# Redesigning a minibinder for a HicB-like antitoxin, one step at a time

The target is the HicB-like antitoxin of toxin-antitoxin system domain-containing protein from Lactobacillaceae.

Target sequence: MKKPNVVSYPAIFDNQNNEGYYTVTFPDIPDTVSQGKTLEEAIHEAPDAIAIALPDYEKYPHSSDIQQIQAKNPDKIVRMVSVNMNAKM

Starting minibinder sequence: SEEEIVKEALKVAKELFRVSIKLAEAEKGPPSKETAELEKEKEKLRQDLERLMRELGVEVLIAGKEAGLFIYHMVKYARENYPELLKEYGFQ

Backbone model:
Amino acid sequence: MKKPNVVSYPAIFDNQNNEGYYTVTFPDIPDTVSQGKTLEEAIHEAPDAIAIALPDYEKYPHSSDIQQIQAKNPDKIVRMVSVNMNAKM
Amino acid sequence: SEEEIVKEALKVAKELFRVSIKLAEAEKGPPSKETAELEKEKEKLRQDLERLMRELGVEVLIAGKEAGLFIYHMVKYARENYPELLKEYGFQ
């Protein structure tokens, strides 16, 4: 049975107390991280982190409810990040 | 050579990530011998990756000691300098 082509996961964008960069983590995908100097760069880079992580899973992790993740992280930016697994080489 | 260090670092990074997956799954249950062994293996791999990255001049200065940050920065270095190796080691 084939895995889906497009996957989506909530991502937490942490400005690190205005340290001049964002660290992006994925609560559903352990040890999957990216960074960017601006929010726009961090958003742009985040799909690649998912694309790197998922090939090691036999079954893709469950994708959490973004509203629940945001509620647990009230002072951080939380967004859904999508990637087309077939578009990644 | 630098390329050989990169190959070893990518191998270690992939193994570290796979152990992270196994550990996260094991942690859903109660503490066990398996969980303790996975934690020890994960830390050894993280230290090995840090050592190899230091040989390459790749630093994780603002990121602390989390495995995910070492993996991210190693893969980024490889993408910028040895992009052909990413597919071979399962990062593409």

Every structure and binding effect described here is a computer prediction; none has been measured in a laboratory.

## Step 1: I21Q + F91A

Ile21, on the binder's helix 1, lies against the target's Asp56 and Tyr57. Phe91, in the binder's C-terminal loop, covers the target's Ile52. Can a polar side chain at 21 and a very small one at 91 replace them?

Result: The pair is predicted to be very damaging, so the parent sequence stays as it was. The model gives no trustworthy placement for either new residue. A likely reason is the loss of greasy surface at both positions, though the two effects can't be separated.

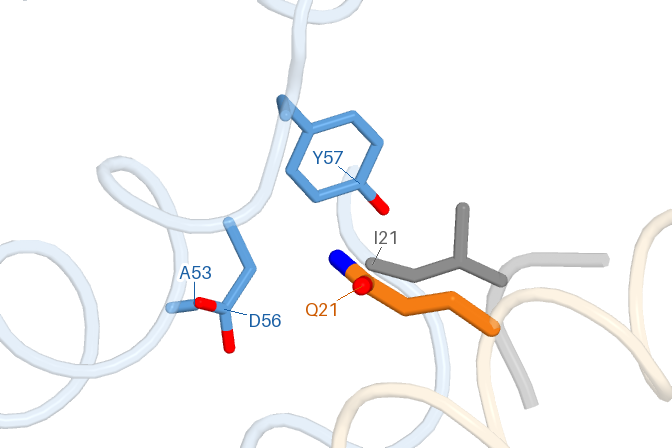
I21Q, with the old side chain in gray, the new one in orange and the target's Ala53, Asp56 and Tyr57 in blue. Dashes in these pictures mark polar contacts in a single prediction; the discussion ignores those that don't recur across predictions.

## Step 2: F17T

Phe17, on helix 1, touches the target's Ala53, Asp56 and Tyr57. Does this spot need a large aromatic ring, or will a small polar residue do?

Result: F17T ranks higher and joins the parent sequence. Thr17 keeps only the contact with the target's Asp56, and the binder's Ser20 loses its hydrogen bond to the target's Asp31. Elsewhere, the binder's Tyr72 gains a hydrogen bond to the target's Glu45, while Lys76 and Arg79 form salt bridges with the target's Glu45 and Asp48. These new polar contacts may outweigh the lost bulk.

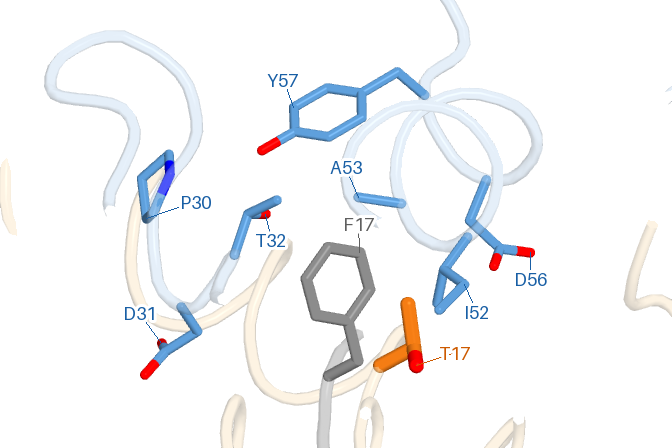
F17T beside the target's Pro30, Asp31, Thr32, Ile52, Ala53, Asp56 and Tyr57.

## Step 3: V75F

Val75, on helix 3, rests on the target's Ile52. Would a larger, aromatic side chain serve better there?

Result: This substitution is predicted to be helpful and is carried forward. Phe75 still meets the target's Ile52, now with more greasy surface, which probably suits that neighbor. The binder's Lys14 also gains a hydrogen bond to the backbone of Ile52, Phe91 reaches the target's Ala51, and Arg79 replaces Lys76 as the salt-bridge partner of the target's Glu45.

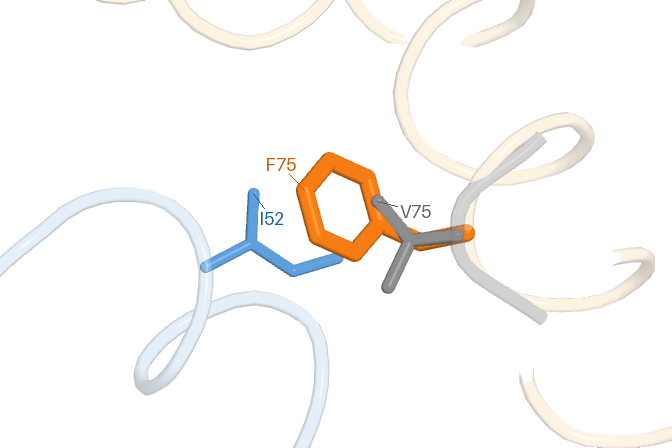
V75F beside the target's Ile52.

## Step 4: R18H + H73M

Arg18, on helix 1, forms a salt bridge with the target's Asp56. His73, on helix 3, hydrogen-bonds to the target's Gln35. What happens when the first becomes histidine and the second methionine?

Result: The double substitution ranks much lower and is dropped. His18 has only a slight contact with the target's Asp56, and Met73 has no lasting contact with the target. Weaker charge pairing at 18 and a lost hydrogen bond at 73 are both plausible causes; the step can't divide the blame.

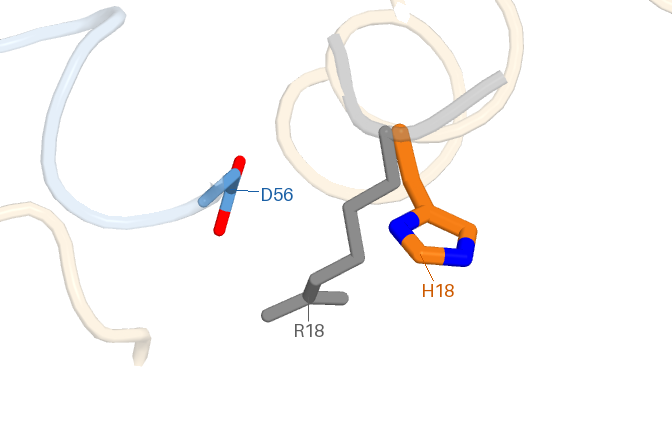
R18H beside the target's Asp56.

## Step 5: R79E + F91I

Arg79, on helix 3, forms salt bridges with the target's Glu45 and Asp48. Phe91 touches the target's Ala51, Ile52 and Met89. Can the charge at 79 be reversed while the ring at 91 gives way to a smaller greasy residue?

Result: Together these are predicted to be very harmful, and the parent sequence is unchanged. Glu79 sits near the target's Asp48, where two negative charges should repel, and Ile91 keeps only the contact with Ile52. The binder's Lys76 picks up salt bridges with Glu45 and Asp48, evidently not enough to compensate.

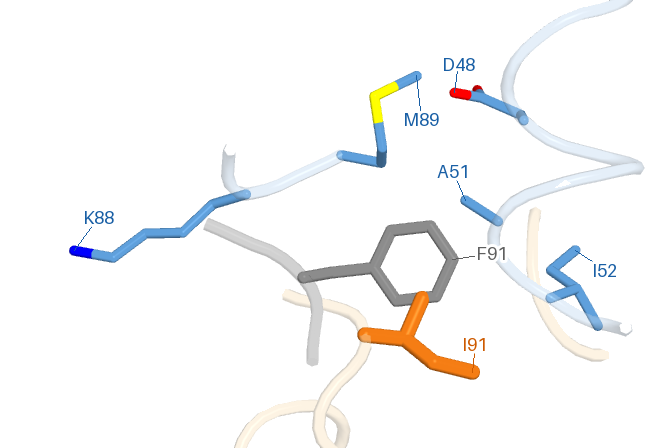
F91I beside the target's Asp48, Ala51, Ile52, Lys88 and Met89.

## Step 6: T17N + E66N

Thr17 now touches the target's Ala53 and Asp56. Glu66, in the loop before helix 3, has no lasting contact with the target. Does asparagine suit either place?

Result: The pair ranks higher, and both substitutions enter the parent sequence. The side chain of Asn17 hydrogen-bonds to the backbone of the target's Ala53 and to Asp56, while Asn66 only grazes the target's Val33. Asparagine's polar amide seems a good match at 17, but this step alone doesn't show which substitution matters.

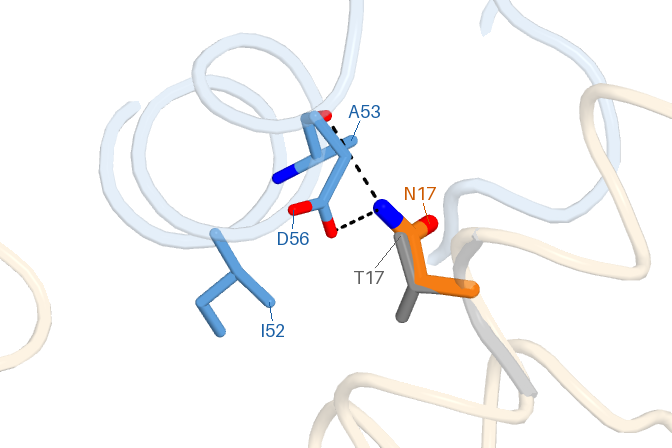
T17N beside the target's Ile52, Ala53 and Asp56.

## Step 7: K14E

Lys14, on helix 1, forms a salt bridge with the target's Asp56 and hydrogen-bonds to the backbone of Ile52. What if its charge is reversed?

Result: K14E is predicted to be severely damaging and is not kept. Glu14 lies close to the target's Asp56, so repulsion is the likely reason. The binder's Ile62 gains contacts with the target's Gln16 and Tyr21, but they don't rescue the design.

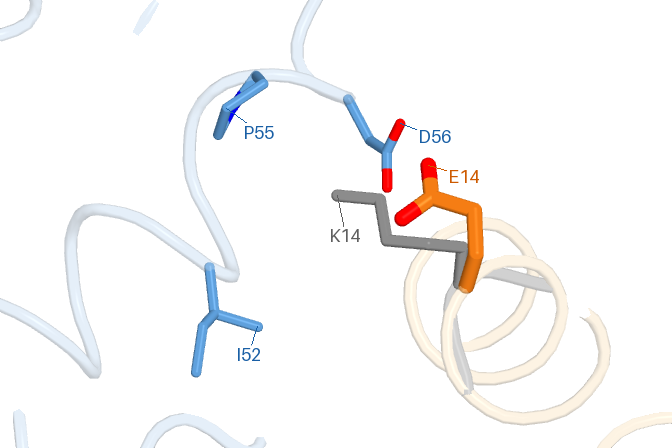
K14E beside the target's Ile52, Pro55 and Asp56.

## Step 8: K14M

The same lysine, with the same two interactions, now becomes methionine, which is long but uncharged. Is length enough?

Result: Again the design ranks much lower, and lysine stays. Met14 makes only a faint contact with the target's Asp56, and the binder's Tyr72 loses its contacts with the target's Val33 and Gln35. Methionine can't form the salt bridge, which fits the outcome.

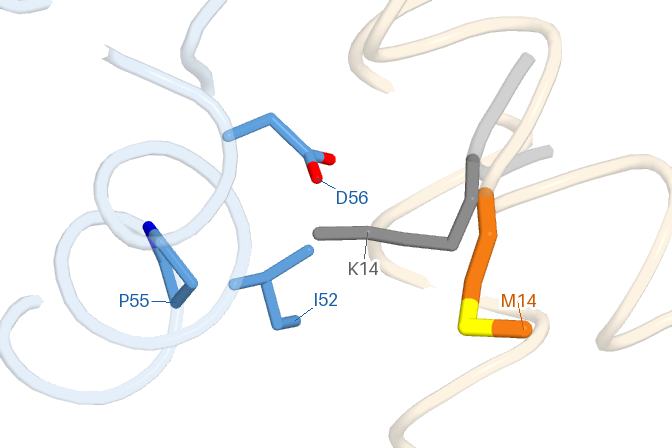
K14M beside the target's Ile52, Pro55 and Asp56.

## Step 9: N66A

Asn66, one of the two asparagines from step 6, only grazes the target's Val33. Does its side chain matter?

Result: N66A ranks about level with the parent sequence, which is kept. Ala66 has no lasting contact with the target, and little was there to lose. The asparagine side chain at 66 therefore looks dispensable, though Glu66 has not been compared on its own.

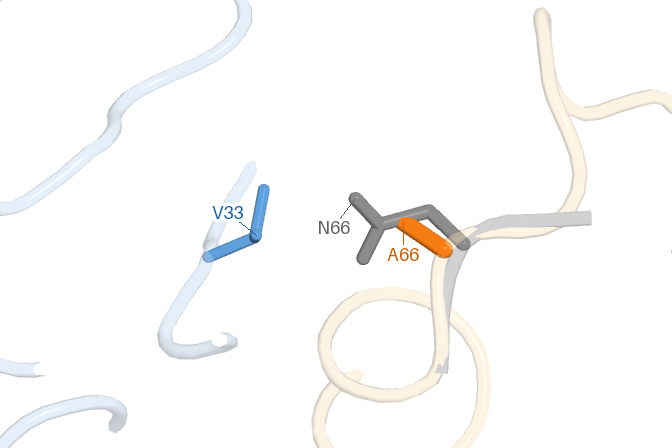
N66A beside the target's Val33.

## Step 10: K76Q

Lys76, on helix 3, makes slight contact with the target's Glu45. Can an uncharged glutamine take over?

Result: The substitution is predicted to be very harmful, and Lys76 remains. Gln76 actually gains a hydrogen bond to the target's Glu45, so its own contacts don't explain the drop. Losing a positive charge near the acidic Glu45 and Asp48 may contribute; the binder's Lys14 also loses its hydrogen bond to the backbone of Ile52.

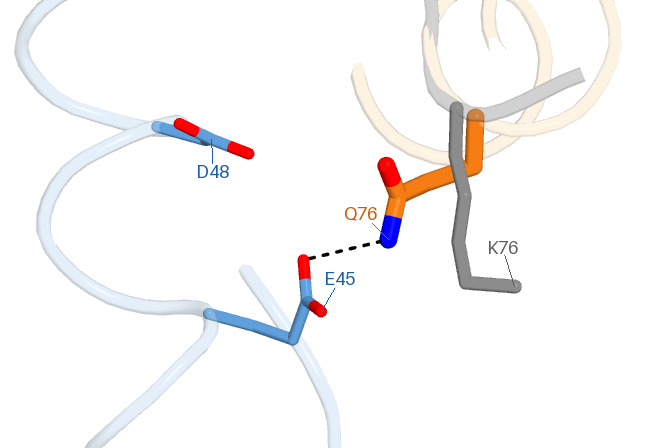
K76Q beside the target's Glu45 and Asp48.

## Step 11: I62G

Ile62, in a loop, has a slight contact with the target's Gln35. Is anything lost by removing the side chain altogether?

Result: I62G is predicted to be harmless, with no clear gain, so the parent sequence stands. Gly62 has no lasting contact with the target. The binder's Ser20 regains its hydrogen bond to the target's Asp31, while Phe91 loses its contact with Lys88, a mixed picture consistent with little net change.

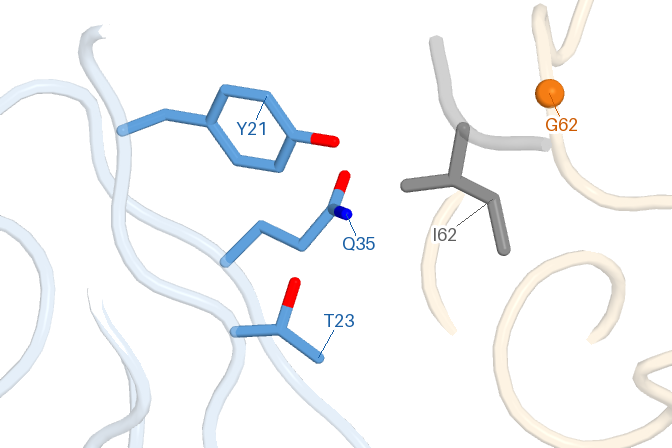
I62G beside the target's Tyr21, Thr23 and Gln35.

## Step 12: I21L

Ile21 touches the target's Asp56 and Tyr57. Leucine has the same atoms in a different shape. Are the two interchangeable here?

Result: They are not, according to the prediction: I21L ranks much lower and is rejected. Leu21 touches the same two target residues, but the binder's Lys14 and Asn17 lose their hydrogen bonds to the backbone of Ile52 and Ala53. The change in shape may disturb these neighbors, although the contacts at 21 itself don't explain the result.

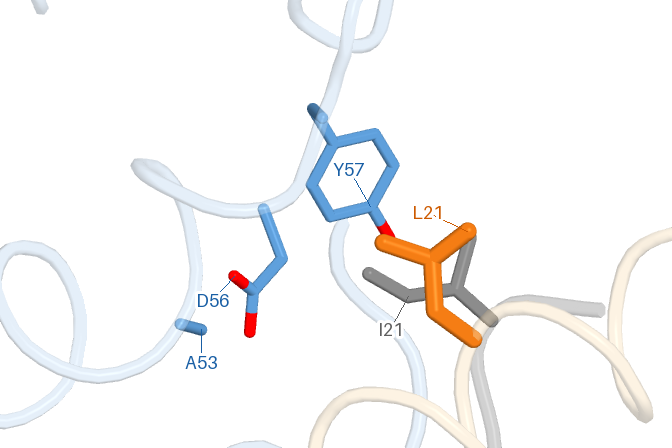
I21L beside the target's Ala53, Asp56 and Tyr57.

## Step 13: A24F + K42Y

Ala24, on helix 1, touches the target's Pro30, and Lys42, on helix 2, forms a salt bridge with the target's Asp31. Can two aromatic residues cover this corner instead?

Result: The pair is tolerated, ranking about the same, and is not carried forward. Phe24 touches both Pro30 and Asp31, while Tyr42 contacts Asp31 and hydrogen-bonds to it. The added contact and hydrogen bonding may roughly offset the lost salt bridge.

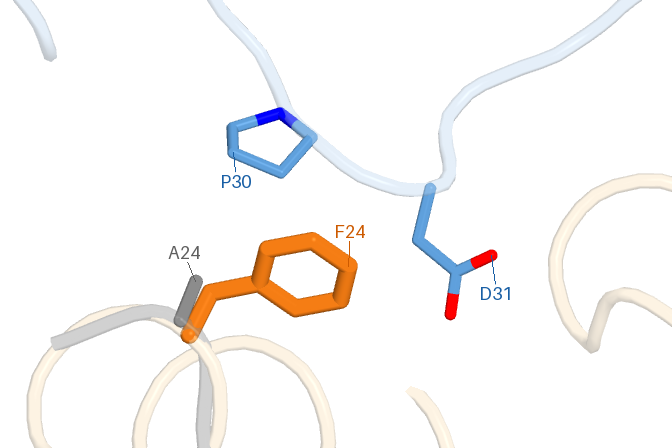
A24F beside the target's Pro30 and Asp31.

## Step 14: K14Y + F91Q

Lys14 still holds the target's Asp56 and the backbone of Ile52; Phe91 covers the target's Ala51, Ile52 and Lys88. Could a tyrosine and a glutamine stand in?

Result: This combination is predicted to be strongly damaging, leaving the parent sequence in place. Tyr14 scarcely meets the target's Asp56, and Gln91 has no lasting contact with the target. Lost charge at 14 and lost greasy surface at 91 are both likely contributors, in unknown proportion.

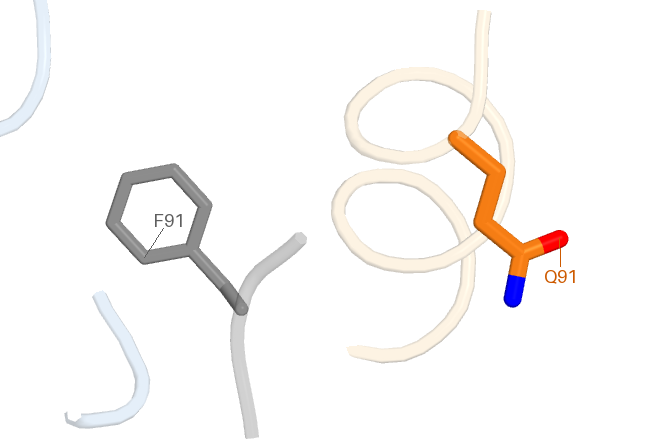
F91Q, with the old binder laid onto the new pose and no target residue close enough to be drawn.

## Step 15: F75V

Phe75, which came in at step 3, rests on the target's Ile52. Does the design still depend on it, or can valine return?

Result: With valine back, the design ranks much lower, so phenylalanine stays. Val75 still touches the target's Ile52, but the binder's Lys14 loses its hydrogen bond to that residue's backbone, Arg79 its salt bridge with Glu45, and Phe91 its contact with Ala51. Valine's smaller size is the likely cause.

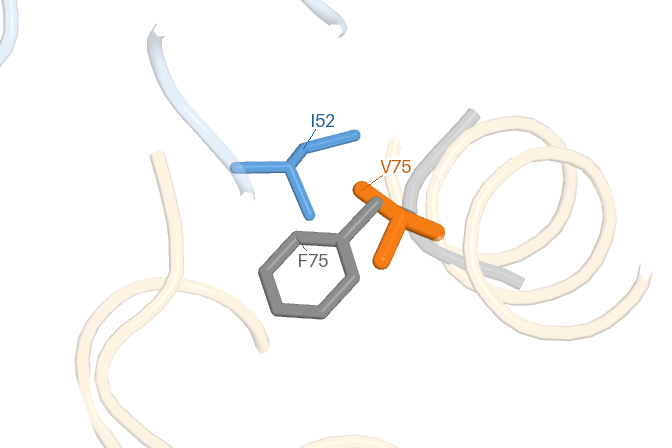
F75V beside the target's Ile52.

## Step 16: L69E

Leu69, on helix 3, lies against the target's Val33 and Gln35. Will a charged side chain work there?

Result: L69E is predicted to be very damaging and is discarded. Glu69 keeps contact with Val33 but not Gln35, and the binder's Tyr72 loses its contacts with the target's Glu45. A negative charge is a poor match for greasy Val33, which probably explains much of the drop.

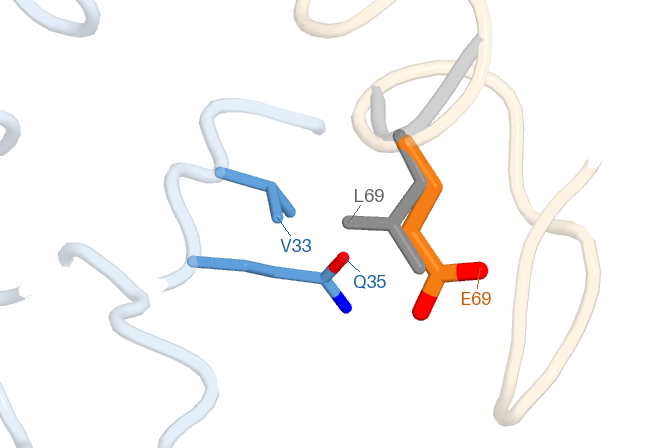
L69E beside the target's Val33 and Gln35.

## The best design

The best design carries F17N, E66N and V75F, and ranks much higher than the starting design.

Final minibinder sequence: SEEEIVKEALKVAKELNRVSIKLAEAEKGPPSKETAELEKEKEKLRQDLERLMRELGVEVLIAGKNAGLFIYHMFKYARENYPELLKEYGFQ

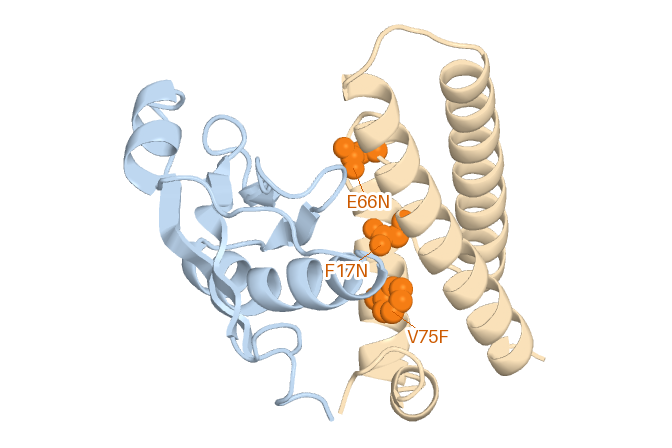
The whole final complex, with the target in pale blue, the binder in pale orange and the side chains that differ from the start as orange spheres.

## What this target wants from a binder

The predictions favor a binder that answers the target's acidic residues with positive charge. Lys14 is the clearest case: glutamate and methionine each fail there alone, and tyrosine fails alongside F91Q. Lys76 also resists replacement, even by glutamine. Arg18 and Arg79 probably play similar roles opposite Asp56 and Glu45/Asp48, but each was tested only with a second substitution. Avoid negative charge facing these acids.

Between the charges, the predictions favor well-fitted greasy side chains: isoleucine rather than leucine at 21, leucine rather than glutamate at 69, and phenylalanine rather than valine at 75, against the target's Ile52. Phe91 appears valuable too, yet alanine, isoleucine and glutamine were all tried there in company.

More grease is not always better. At 17, threonine outranks phenylalanine, and asparagine looks better still, with the caution that it arrived with E66N. Positions 62 and 66 tolerate trimming, and the 24/42 pair accepts aromatic residues without benefit, so the predictions give little reason to focus on these places.